Interviewer: The target is small ribosomal subunit protein uS8 from Candidatus Woesebacteria, possibly a single domain of it: MSYSNYHIGDTLIRIKNACLAGYDEVKVTNTKSVRSVLDVLKREGFVESVSGVKNEIEVKLKRKKGSLGINDIILVSTPGRRIYIANSDVKSRHGIATLILSTPKGMKSGREAIKLGLGGELIAEVT

The starting design is an 89-residue minibinder: SPLPVDPAPLVPGAEREPPDLQGMKEFVGFMKFKAEEFNEEERKEFIKELKKAIKEAKKVGKRKGVANDPLFKEVIKEAEELLKELEAQ

Where do they meet?

Designer: The binder's second helix lies across target Y84, T103, P104, G120 and E121, while its loops reach target P79, G80, S88 and D89. All structures and outcomes here are computed, not measured. Each trial is compared with the parent sequence, the best design up to that point.

Interviewer: What does F30R do in the first trial?

Designer: Binder F30 rests against target Y84, P104, G120 and E121. Arginine there is predicted to weaken binding greatly. The variant has no reliable placement on the target, perhaps because a flexible, charged chain is a poor substitute for a flat, nonpolar ring.

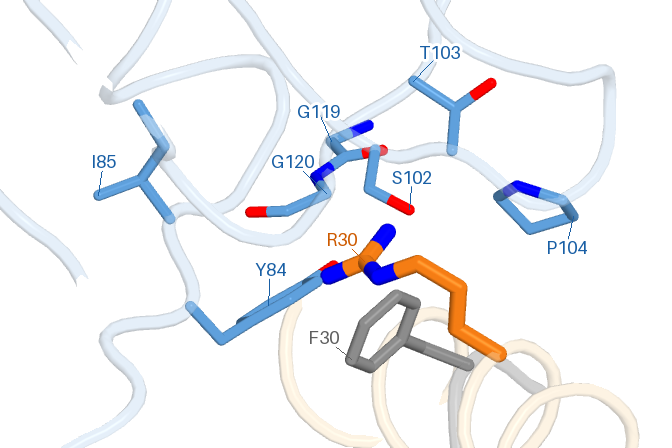
F30R near target Y84, P104 and G120, with the old side chain gray, the new one orange and target residues blue. Each close-up shows one of several predicted models, with close polar atoms joined by dashes; the discussion ignores those that don't recur across predictions.

Interviewer: And F30M, at the same position?

Designer: This exchanges the ring between target Y84 and P104 for a flexible, nonpolar chain. It scores far below the parent sequence. Its position is uncertain too, which suggests that hydrophobicity alone is not enough here.

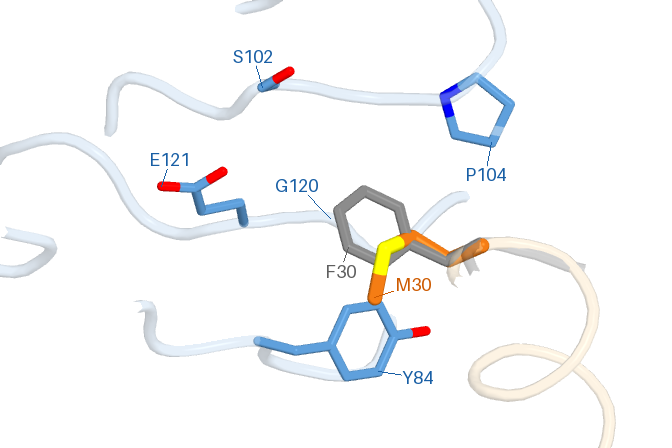
F30M with target Y84, P104 and E121.

Interviewer: What about F30D?

Designer: That ring gives way to a short acid, which is expected to hurt. No dependable binding arrangement emerges. Aspartate would cover little surface and bring negative charge near target E121, though the contacts don't explain why it loses less than methionine.

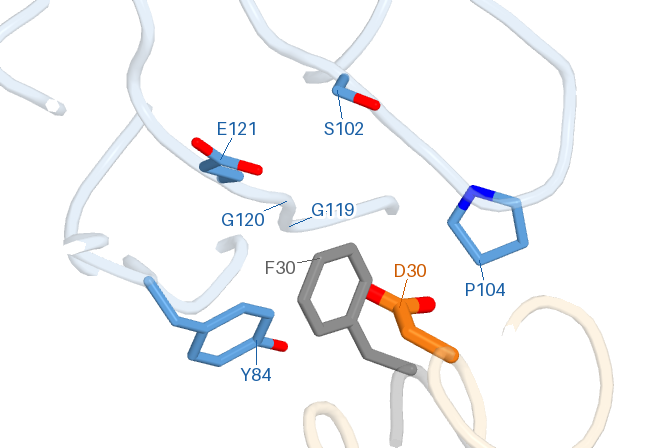
F30D with target Y84, P104 and E121.

Interviewer: How does F27M fare?

Designer: Binder F27, about a turn earlier in the second helix, leans on target Y84. The mutant is expected to be a weaker binder. Its placement is unresolved, but I infer that methionine cannot reproduce the fit between two aromatic rings.

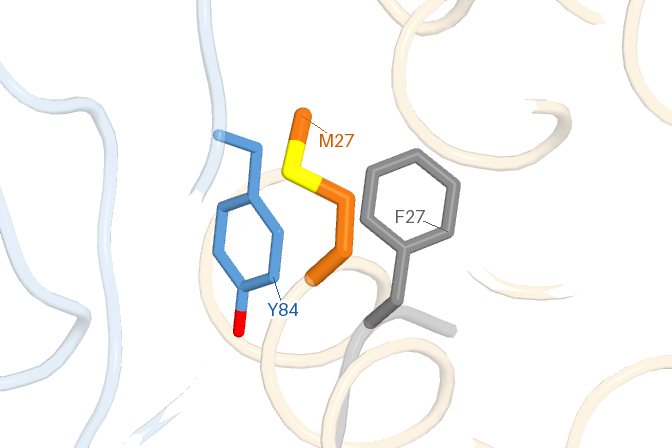
F27M beside target Y84.

Interviewer: What happens with P9S?

Designer: Binder P9, in the first helix, only grazes target Y84. Serine is predicted to strengthen binding greatly, so P9S joins the parent sequence. S9 makes no consistent contact with the target, leaving the gain unexplained by contacts. Removing proline's backbone constraint may let this segment settle more favorably.

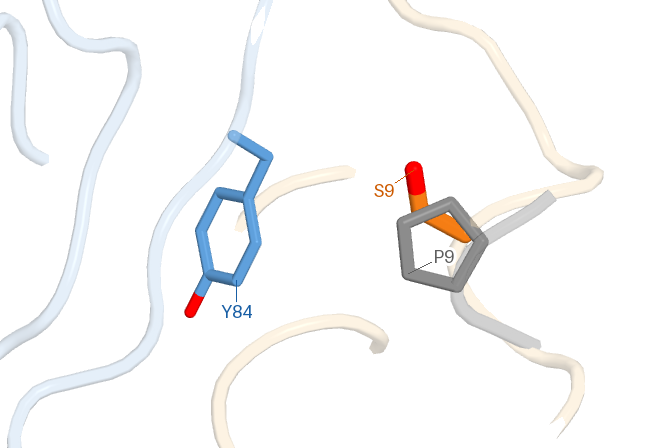
P9S near target Y84.

Interviewer: With S9 in place, what does F27A do?

Designer: It cuts the binder ring that meets target Y84 down to a methyl group. That is expected to hurt badly. The complex is no longer well defined, plausibly because alanine leaves a gap where the ring lay.

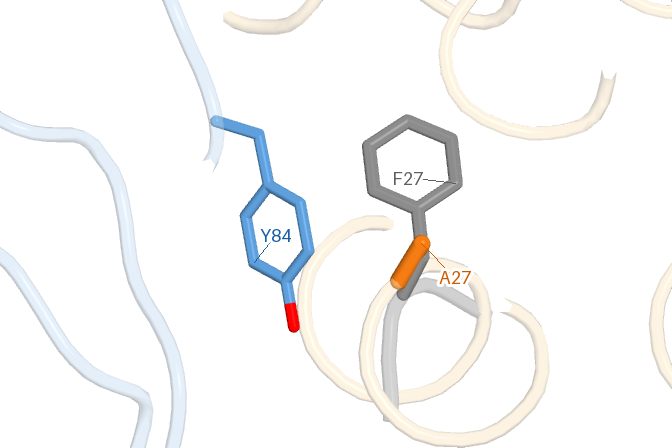
F27A beside target Y84.

Interviewer: And G23V?

Designer: Binder G23, in the second helix, just brushes target Y84 and A86. The valine variant scores well below the parent sequence. It has no trustworthy placement. Glycine may allow a close approach that a branched side chain obstructs.

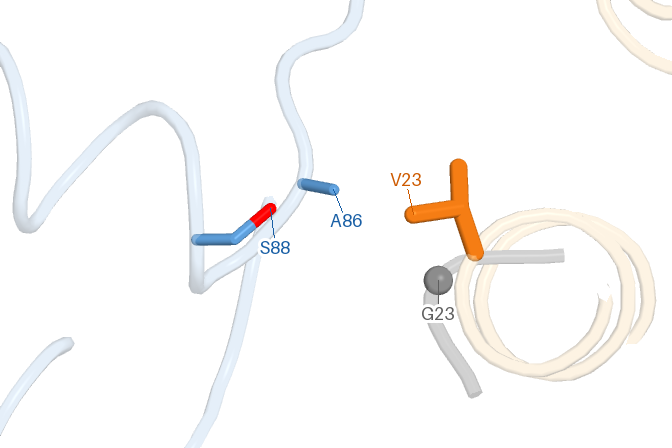
G23V near target A86 and S88.

Interviewer: How about F30I?

Designer: In this parent sequence, binder F30 contacts target Y84, T103, P104, G120 and E121. Isoleucine is expected to make a much weaker binder. Where it would sit is unclear. With charged and aliphatic replacements all falling short, the patch seems to need the ring's broad, flat shape.

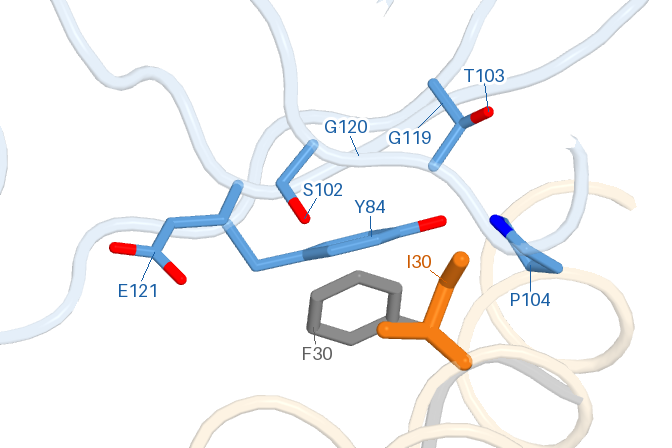
F30I with target Y84, T103, P104 and G120.

Interviewer: What comes of P4D?

Designer: Binder P4, in the opening loop, lightly touches target R82 and E121. A large weakening of binding is predicted. No credible binding mode appears, and such faint contacts hardly explain the loss. Proline may hold the loop in shape, or aspartate may be repelled by E121 despite the nearby R82.

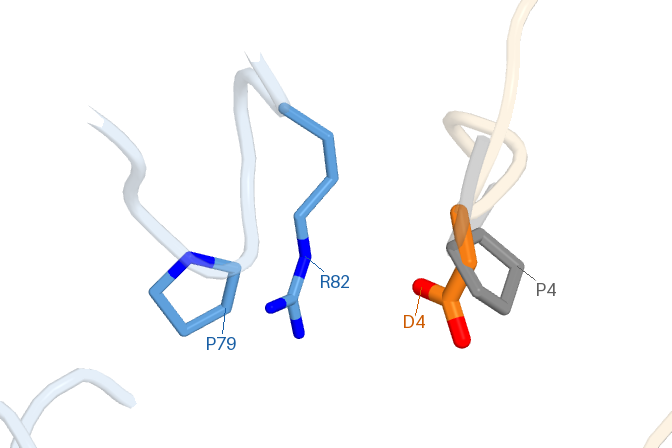
P4D near target P79 and R82.

Interviewer: What does D20H do?

Designer: Binder D20, in the loop before the second helix, hydrogen-bonds to target S88. Histidine is expected to hurt considerably. The variant's placement is uncertain. A bulkier, mostly neutral ring probably cannot accept that hydrogen bond from the same position as the short carboxylate.

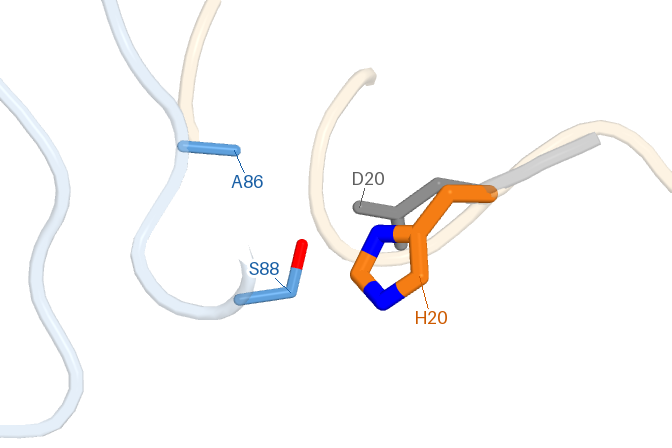
D20H near target A86 and S88.

Interviewer: And F33M?

Designer: Binder F33, further along the second helix, covers target T103 and P104. This mutation scores far below the parent sequence. The new contacts can't be read with confidence. Aromatic rings often stack well against proline, and methionine may lose that fit.

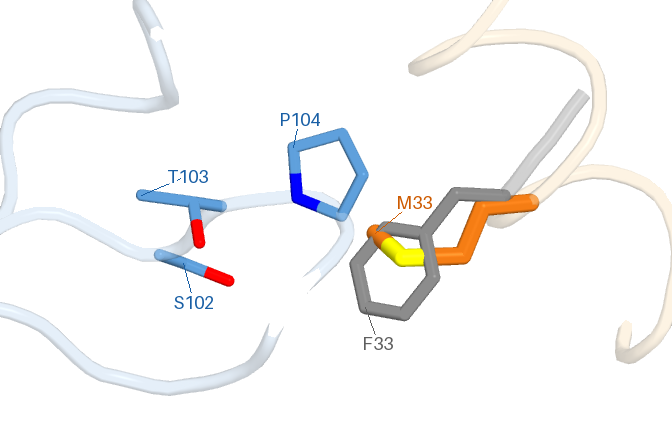
F33M with target S102, T103 and P104.

Interviewer: How does R16E turn out?

Designer: R16, in a binder loop, forms a salt bridge with target D89. Reversing its charge is predicted to weaken binding sharply. The binder finds no convincing position, probably because an attractive pair becomes two acids that repel.

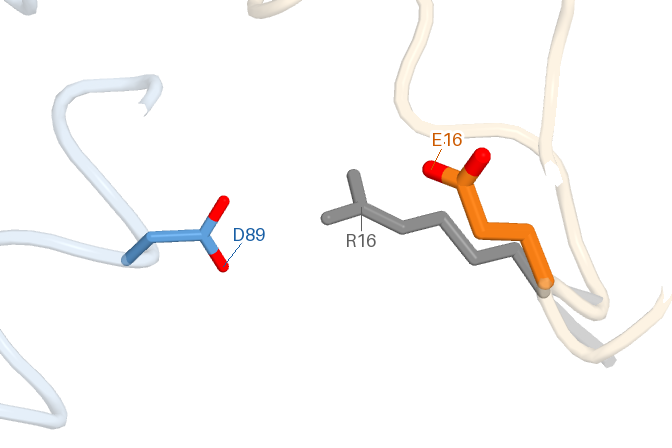
R16E near target D89.

Interviewer: What about F27R?

Designer: Here a long, positive side chain replaces the binder ring against target Y84. The result is expected to be a far weaker binder. It adopts a different pose, in which R27 has no lasting contact with the target. Arginine can stack on tyrosine, but apparently cannot stand in for this phenylalanine.

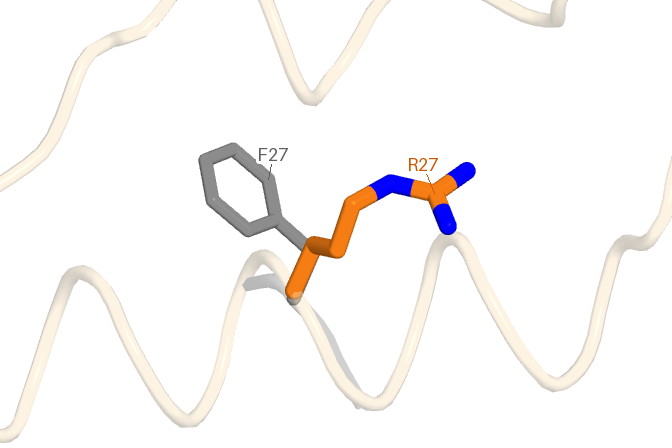
F27R, showing the old and new side chains at binder position 27.

Interviewer: What happens with G13F?

Designer: Binder G13, in the first helix, makes no regular contact with the target. Phenylalanine scores far above the parent sequence, and the mutation is carried forward alongside P9S. F13 nestles against target Y84 and A86. It probably buries nonpolar surface that glycine cannot reach, giving Y84 another aromatic neighbor.

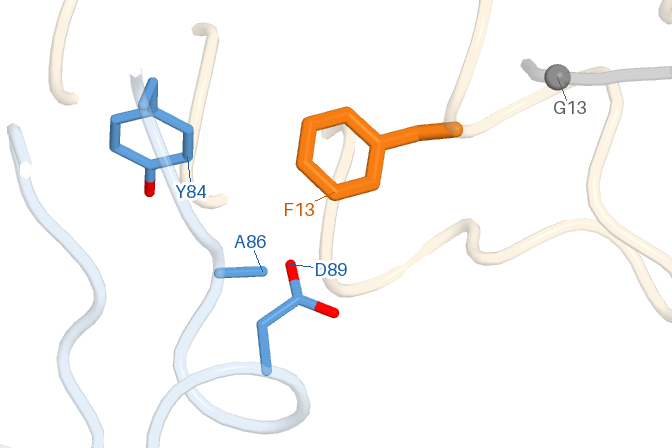
G13F with target Y84, A86 and D89.

Interviewer: On that background, what does D20E do?

Designer: It lengthens the binder acid that hydrogen-bonds to target S88 by one methylene. This is predicted to weaken binding substantially. The complex becomes poorly defined even though the charge is retained. Together with histidine, that suggests aspartate's exact reach and geometry matter.

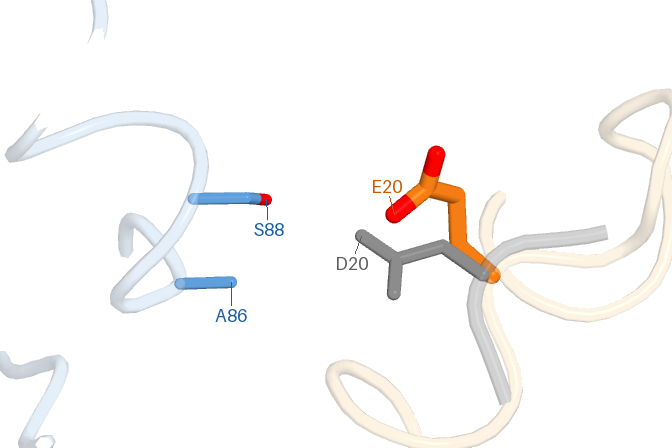
D20E near target A86 and S88.

Interviewer: And F27I?

Designer: Binder F27 still lies against target Y84 in the parent sequence. Swapping in isoleucine is expected to hurt a great deal. I27 keeps contact with Y84, but binder F33 loses its contact with target T103. The branched side chain may seat the helix differently, so touching Y84 seems insufficient without the ring's shape.

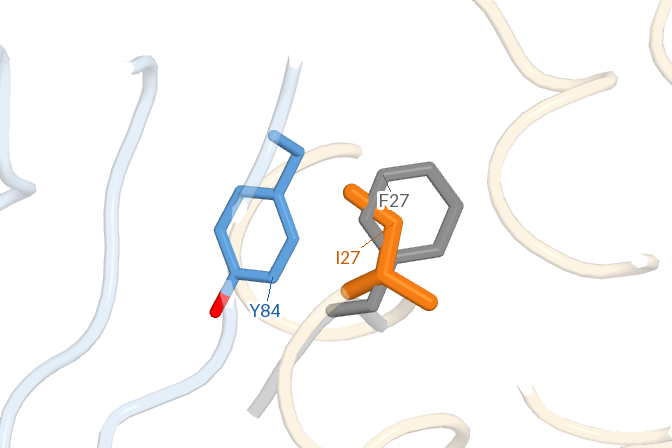
F27I beside target Y84.

Interviewer: What does P12R do?

Designer: Binder P12, in the first helix, has no persistent target contact. Arginine scores about level with the parent sequence, so it is not kept. R12 hydrogen-bonds to the backbone of target Y84, and binder F30 gains contact with target G120. The cost of ordering and desolvating a long, charged side chain may cancel those gains.

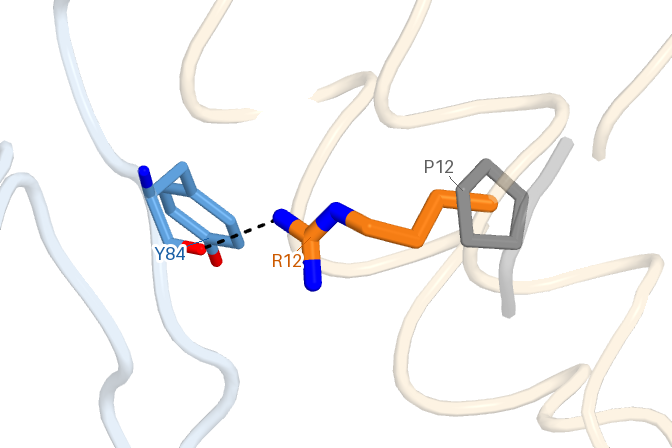
P12R near target Y84.

Interviewer: Which design comes out best overall?

Designer: P9S+G13F, which has a confidently modelled interface and is expected to be a much stronger binder than the starting design: SPLPVDPASLVPFAEREPPDLQGMKEFVGFMKFKAEEFNEEERKEFIKELKKAIKEAKKVGKRKGVANDPLFKEVIKEAEELLKELEAQ

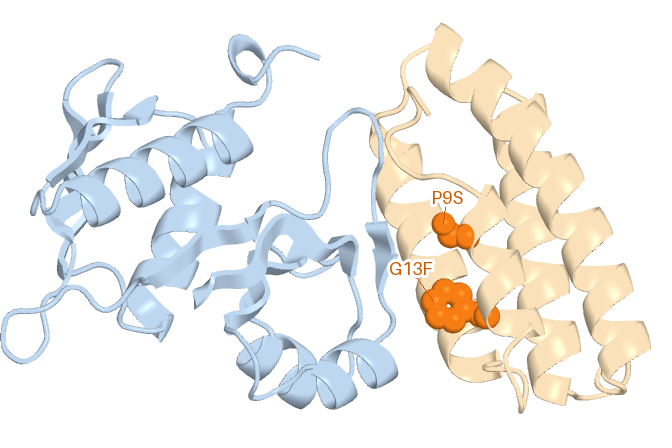
The final complex, with the target pale blue, the binder pale orange and the side chains changed by P9S+G13F as orange spheres.

Interviewer: So what does this target want from a binder?

Designer: The predictions favor aromatic rings over the surface running from target Y84 to P104. Binder F13 covers target Y84 and A86, F27 meets Y84, F30 spans Y84, P104 and E121, and F33 covers T103 and P104. Every replacement tried at 27, 30 or 33 is predicted to weaken binding, even the nonpolar ones, although other aromatics are untested.

Beside those rings, they favor well-matched polar groups: binder R16 opposite target D89, and the short acid D20 at target S88. Binder E26 also hydrogen-bonds to the backbone of target N87, but no trial tests its importance. Away from the main contacts, binder positions 4, 9 and 23 do best with proline, serine and glycine, respectively, among the residues tried.

The predictions argue against trading the rings for aliphatic or charged side chains, placing an acid opposite target D89, lengthening binder D20 or adding bulk at binder G23. An extra hydrogen bond, as with P12R, need not bring any predicted gain.